# Antibody Fv variants against bacterial ribonuclease P protein component

Target sequence: MGKLSERLTKKEIDELMREGIKIREKSLTFIYKKKESLKVAFIPVGTKKAVERNRLKRKVREIFLKYQDSFKKIWIAIIIPPFVIKRDNLVISKDFERFLWRLKNEEVDININ

Starting heavy (HC) and light (LC) chains, each numbered sequentially: VH: QVQLQESGPGLVKPSETLSLTCTVSGFSVSDYPLHWVRQAPGKGLEWLGVIYHSGDTSYNTPFTSRLTISVDTSKNQFSLKLSSVTAADTAVYYCAREGQNATDHWGQGTLVTVSS VL: EIVLTQSPDFQSVTPKEKVTITCRASQSVFYFLHWYQQKPDQSPKLLIKHADILESGIPSRFSGSGSGTDFTLTINSLEAEDAATYYCQQSLMWPETFGQGTKLEIK

The predicted pose of the binder on its target:
Amino acid sequence: MGKLSERLTKKEIDELMREGIKIREKSLTFIYKKKESLKVAFIPVGTKKAVERNRLKRKVREIFLKYQDSFKKIWIAIIIPPFVIKRDNLVISKDFERFLWRLKNEEVDININ
Amino acid sequence: QVQLQESGPGLVKPSETLSLTCTVSGFSVSDYPLHWVRQAPGKGLEWLGVIYHSGDTSYNTPFTSRLTISVDTSKNQFSLKLSSVTAADTAVYYCAREGQNATDHWGQGTLVTVSS
Amino acid sequence: EIVLTQSPDFQSVTPKEKVTITCRASQSVFYFLHWYQQKPDQSPKLLIKHADILESGIPSRFSGSGSGTDFTLTINSLEAEDAATYYCQQSLMWPETFGQGTKLEIK
């Protein structure tokens, strides 16, 4: 079964945000960097209330777990805007599928120059 | 050399559709996120929207019902259509390319005046 | 929507002086904050990307710093050609937003 990814520390998130590659999808933004293990952070933005932030994290994490085994040797920060709470899970799942396709496709690397 | 050039009518009547084309060279429209930004006379920059190479778009909130951004890969162009214009839409319109998370190349801009 | 507030709105400056322009975001944008220069009747030009990375071809007298919500653009020895309006922009979240601009004039 899929393993839970390790959590990124504050310092690791800072490194990722500073040096990582940003890929924008329809609902989510992925910031990633190739590393030796899988680590993920779920980062709500534009939402101040803790209950709402935790709902957003949980929703996206549950969908991510369906794809966890497809990710290897990568750190990922997943930026989650407020509208995601109301977005259909299938739409969010497509973002993960498209992100995986971009990771495999050389055309994604063109945006990083 | 990376270049972007806006083209289209400089005068549009109220209630009509503003239509602009950005012709690019030195890169393919299918390889970079592409933006439209405008600037009313004497005012600051206003982000209108972006089209990603996936075909996904994101529009600034006031424009979601009036704005369409599209790409024509065969002509290496992308375009903007803004429907139901008013005098408030008078501005210089810029097309721009996103590289490394920032808008690294801009067109020269084209003034569009909305006047009866 | 993330609001970017620049300070000052306007500054009249003597050549050779150090100029500091600030940009404050209404919420964290991490490092996804960029600076543009716009001279009269010209398109914007990227100066600083990702808070502190100088764009190729931009003079080294320009620098950027900050992260999160507070960012600074510095011109260490102002030259006459630097008279322009400067904008910050965040690219973290939709919609992308610009600051209101800071106009620099030469005395």

All structures and binding changes here were computed from modelled interfaces, and none was measured.

## CDR-H2 and CDR-L2

Round 1 tested HC S54N, at a serine that only grazed target R102. Predicted binding was reduced, and the starting design remained the baseline. The asparagine found no stable partner, and hydrogen bonds were lost from LC H50 to the target M17 and R18 backbone and from LC S91 to target K22. Losses on the other chain suggest that the whole Fv shifted.

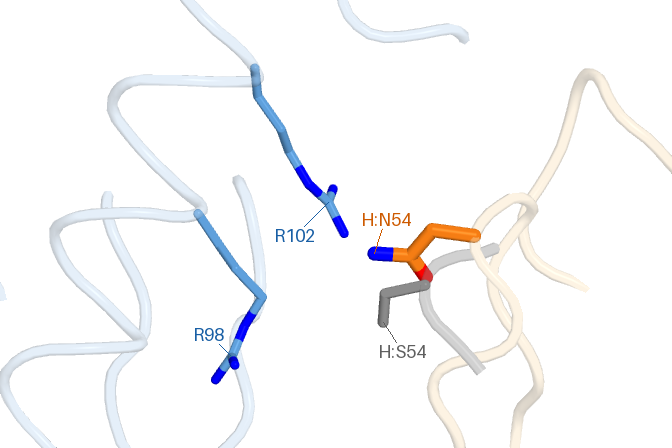
HC S54N near target R98 and R102, with the old side chain gray, the new one orange and target residues blue. Throughout, dashed lines are the polar contacts of just the one model drawn; the text goes by what most predictions agree on, which may be fewer bonds.

In round 2, LC H50D replaced the histidine that hydrogen-bonded to the backbone of target M17 and R18. The mutation was computed to be strongly unfavorable and was dropped. The Fv could no longer be placed reliably. Aspartate is shorter and cannot donate a hydrogen bond to a backbone carbonyl, which may explain the loss.

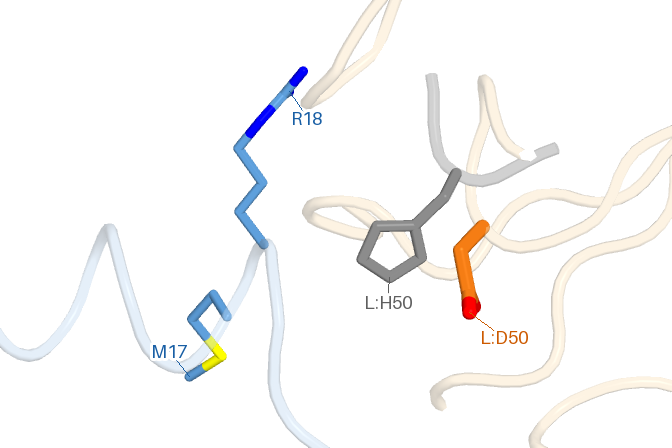
LC H50D beside target M17 and R18.

HC H53Y, in round 3, changed a histidine that hydrogen-bonded to target R102. Predicted binding was essentially unchanged, so histidine stayed. Tyrosine also bonded to R102 and lay against it, apparently filling much the same role.

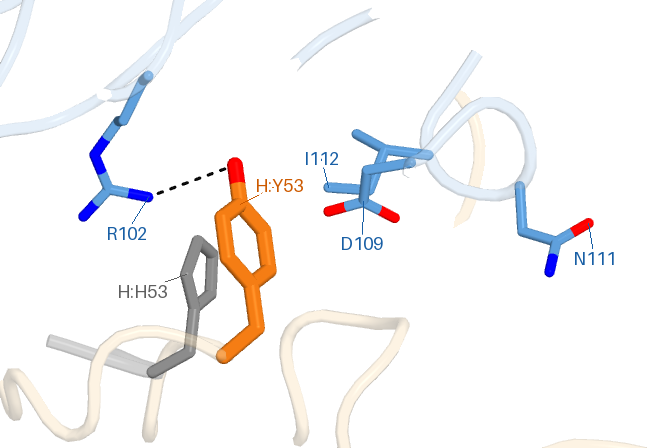
HC H53Y with target R102, D109, N111 and I112.

## The CDR3 loops and CDR-L1

Round 4 tried HC Q100N, shortening a glutamine that brushed target N111 and N113. Predicted binding was sharply reduced, and the baseline stood. Asparagine made no lasting contact, and LC F30 lost its packing against target I43. These modest changes do not readily explain so large an effect.

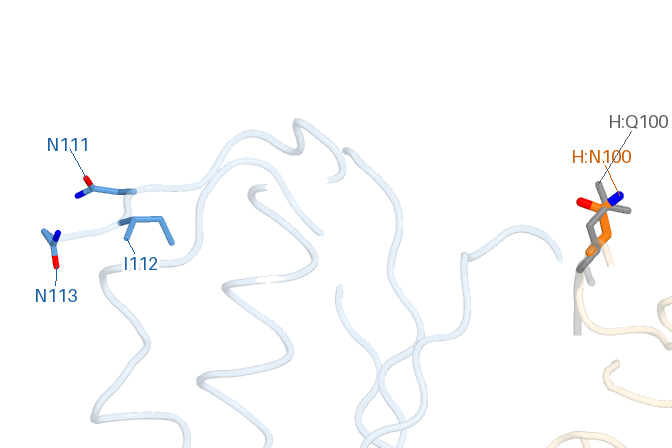
HC Q100N near target N111, I112 and N113.

In round 5, LC W94L exchanged a tryptophan that rested against target R24. This was computed to be strongly favorable and became the baseline. Leucine packed against the same arginine, so the contacts alone do not account for the gain. The smaller side chain may have fitted more easily in the crowded space around R24.

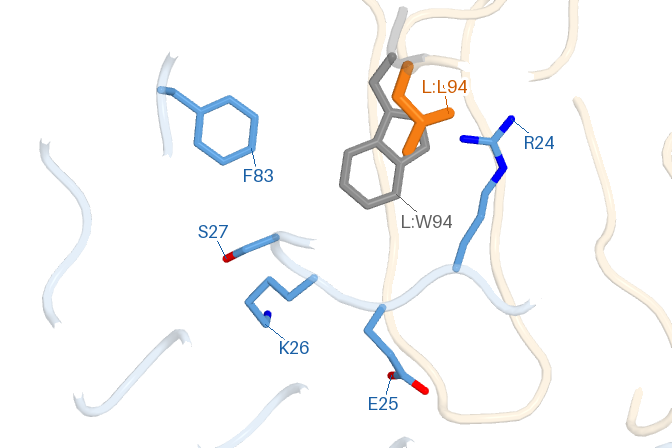
LC W94L with target R24, E25, K26, S27 and F83.

Round 6 combined LC F30T/S91K. The phenylalanine had packed against target M17 and I43, while the serine's backbone hydrogen-bonded to target K22 and R24. Predicted binding was greatly reduced, and the pair was discarded. No dependable binding geometry emerged. Threonine may have covered the hydrophobic patch poorly, and lysine may have crowded and repelled the basic residues, but neither mutation was tested alone.

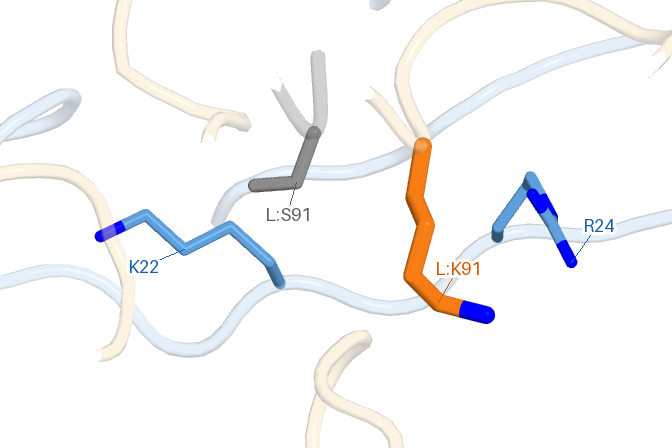
LC S91K beside target K22 and R24.

LC Y31N/F32W followed in round 7. The tyrosine had hydrogen-bonded to target D14 and lain across D14, M17 and R18, and the phenylalanine had contacted target K22 and I31. The pair was computed to be highly unfavorable and was not kept. The modelled complex was too uncertain to assign contacts. Loss of the tyrosine ring, the bulk of tryptophan, or both could have been responsible.

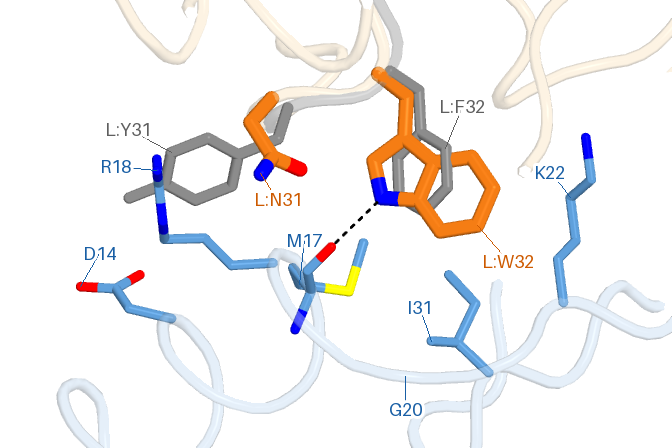
LC Y31N/F32W with target D14, M17, R18, G20, K22 and I31.

Round 8 introduced HC N101Y where asparagine had leaned on target K22. Predicted binding improved, and the mutation joined LC W94L in the baseline. Tyrosine hydrogen-bonded to the backbone of target E19 and G20, probably because its longer side chain could reach that stretch.

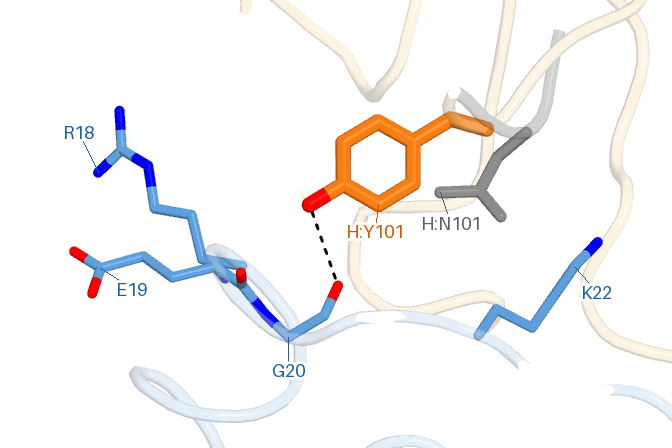
HC N101Y near target R18, E19, G20 and K22.

## The heavy-chain rim and CDR-L3

HC Y32V, in round 9, removed a ring that skimmed target I112. With predicted binding about the same, the mutation was not adopted. Valine had no persistent contact, suggesting that this glancing interaction had contributed little.

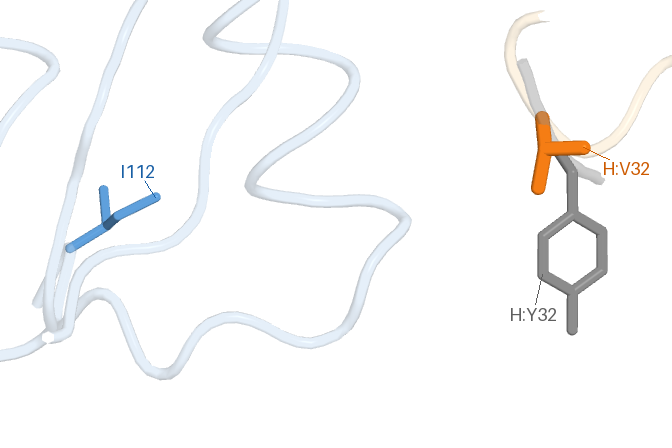
HC Y32V near target I112.

Round 10 tested HC S58D at a serine with no regular target partner. It was computed to be neutral, and serine stayed. The aspartate only brushed target R24, presumably too loosely to benefit from the opposite charge.

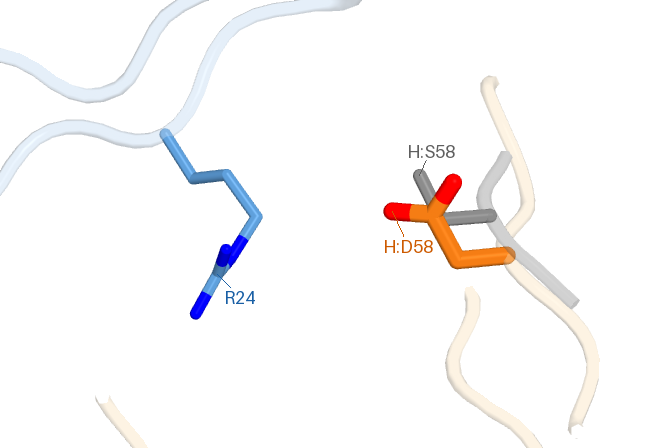
HC S58D near target R24.

In round 11, LC M93I replaced a methionine lying against target V45 and G46. Predicted binding was effectively unchanged, as was the baseline. Isoleucine kept only the V45 contact, so either hydrophobic side chain seemed adequate.

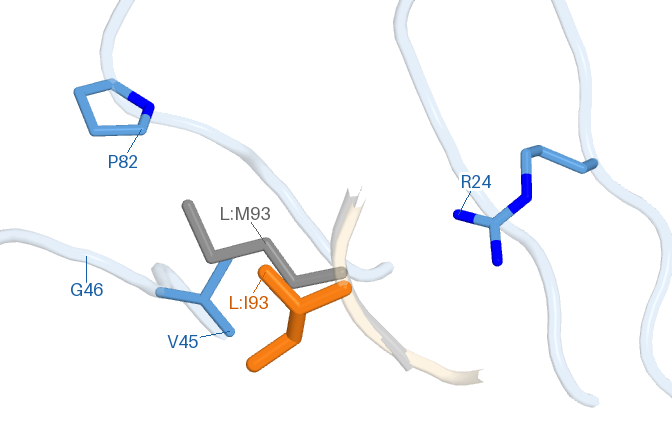
LC M93I with target R24, V45, G46 and P82.

## Around target R24 to K26

Round 12 made the double mutation HC P33N/LC E96D. The proline had no consistent target contact, and the glutamate formed a salt bridge with target R24. The pair was computed to be favorable and entered the baseline. HC N33 hydrogen-bonded to the R24 backbone, while LC D96 preserved the salt bridge.

Nearby, HC Y52 gained packing against target E25 and K26, HC H53 bonded to E25, and HC D56 no longer sat close to that residue's negative charge. In exchange, HC E98 lost its salt bridge with target K22, and the LC L92 backbone lost its bond to R24. The heavy chain may have settled more snugly on this segment, though neither mutation can be credited separately.

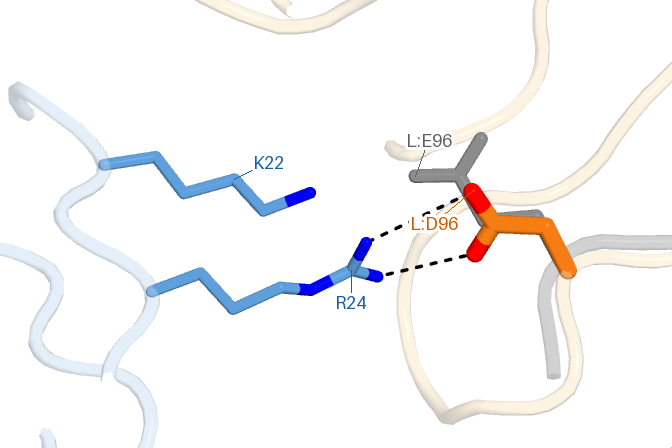
LC E96D beside target K22 and R24.

Round 13 tried HC H53R, at a histidine that now bonded to target E25 and packed against E25 and R102. The change was computed to be neutral and was set aside. Arginine lost the E25 contacts, formed a salt bridge with target E106 and still lay against R102. Repulsion between the arginines may have offset the new attraction.

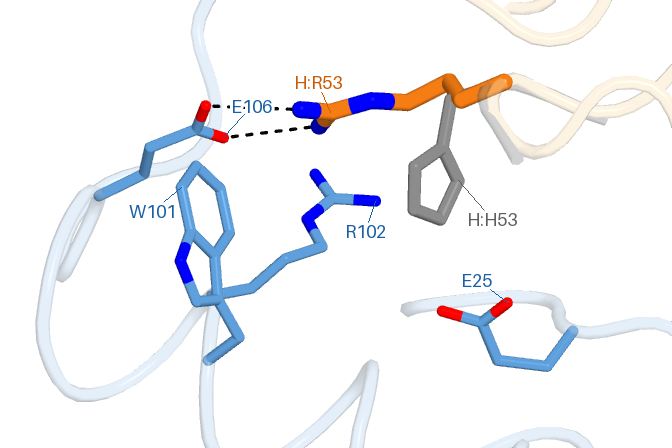
HC H53R with target E25, W101, R102 and E106.

In round 14, HC D56N/Y101F altered an aspartate that packed against target K26 and paired with target R98, along with a tyrosine bonded to the target G20 backbone. Predicted binding was much reduced, so both mutations were rejected. Asparagine only grazed K26 and R98, and phenylalanine made faint contact with target R18, G20 and K22. The HC N33 bond to target R24 and HC S54 packing against R98 also disappeared. Removing the charge and the hydroxyl plausibly loosened both loops, but the share of each is unknown.

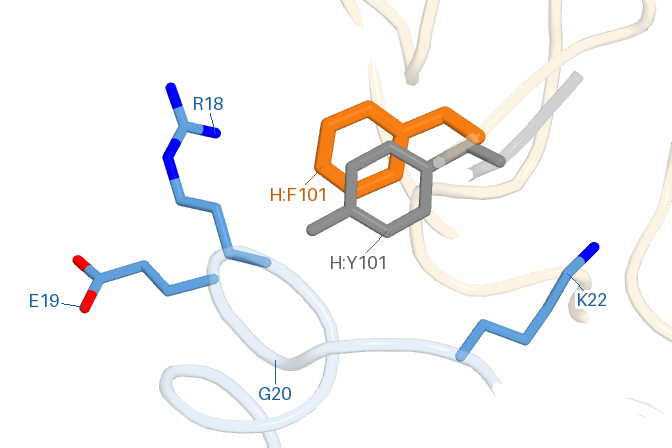
HC Y101F near target R18, E19, G20 and K22.

Round 15 repeated HC S58D on the newer baseline, where serine lightly touched target K26. Predicted binding was again unchanged, and serine was retained. Aspartate now formed a salt bridge with K26, which perhaps only repaid the cost of pulling both charges away from water.

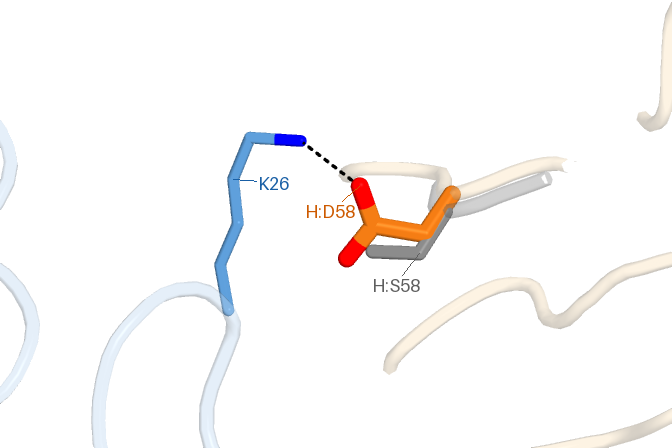
HC S58D beside target K26.

## The target helix at D14 to R18

LC Y31K, in round 16, replaced the tyrosine that bonded to target D14 and covered D14, M17 and R18. It was computed to be unfavorable and was left out. Lysine kept only the R18 packing. The HC Y101 backbone gained a bond to target K22, but packing was lost between LC H50 and R18 and between LC L92 and target I79. As round 7 also hinted, this helix probably suits a broad ring with a polar tip.

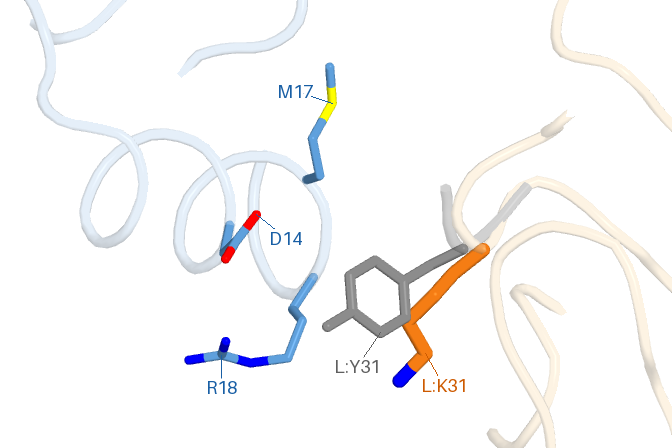
LC Y31K with target D14, M17 and R18.

## The whole interface

The best design carried HC P33N/N101Y and LC W94L/E96D. Its interface was modelled with confidence, and predicted binding was greatly improved over the start.

Its sequences: VH: QVQLQESGPGLVKPSETLSLTCTVSGFSVSDYNLHWVRQAPGKGLEWLGVIYHSGDTSYNTPFTSRLTISVDTSKNQFSLKLSSVTAADTAVYYCAREGQYATDHWGQGTLVTVSS VL: EIVLTQSPDFQSVTPKEKVTITCRASQSVFYFLHWYQQKPDQSPKLLIKHADILESGIPSRFSGSGSGTDFTLTINSLEAEDAATYYCQQSLMLPDTFGQGTKLEIK

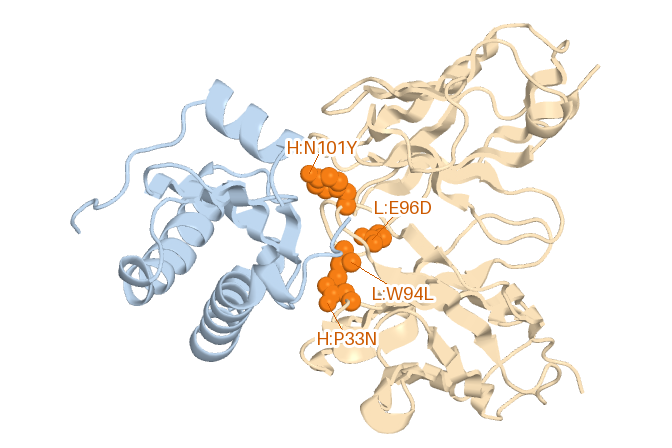
The whole final complex, with the target pale blue, the binder pale orange and side chains that differ from the start as orange spheres.

The predictions favored surrounding target R24 with leucine rather than tryptophan at LC 94, an acid at LC 96 and asparagine at HC 33, the latter two mutated only together. Along target D14 to G20, they favored tyrosine at LC 31 and backbone hydrogen bonding by LC H50 and HC Y101. Paired mutations gave less direct support for phenylalanines at LC 30 and 32, a small residue at LC 91 and aspartate at HC 56 facing target R98.

HC 32, 53 and 58 and LC 93 tolerated the substitutions tried, and added salt bridges at HC 53 and 58 brought no predicted gain. The predictions argued against aspartate at LC 50, lysine at LC 31, and asparagine at HC 54 or 100, even though those heavy-chain positions had scarcely contacted the target when tested.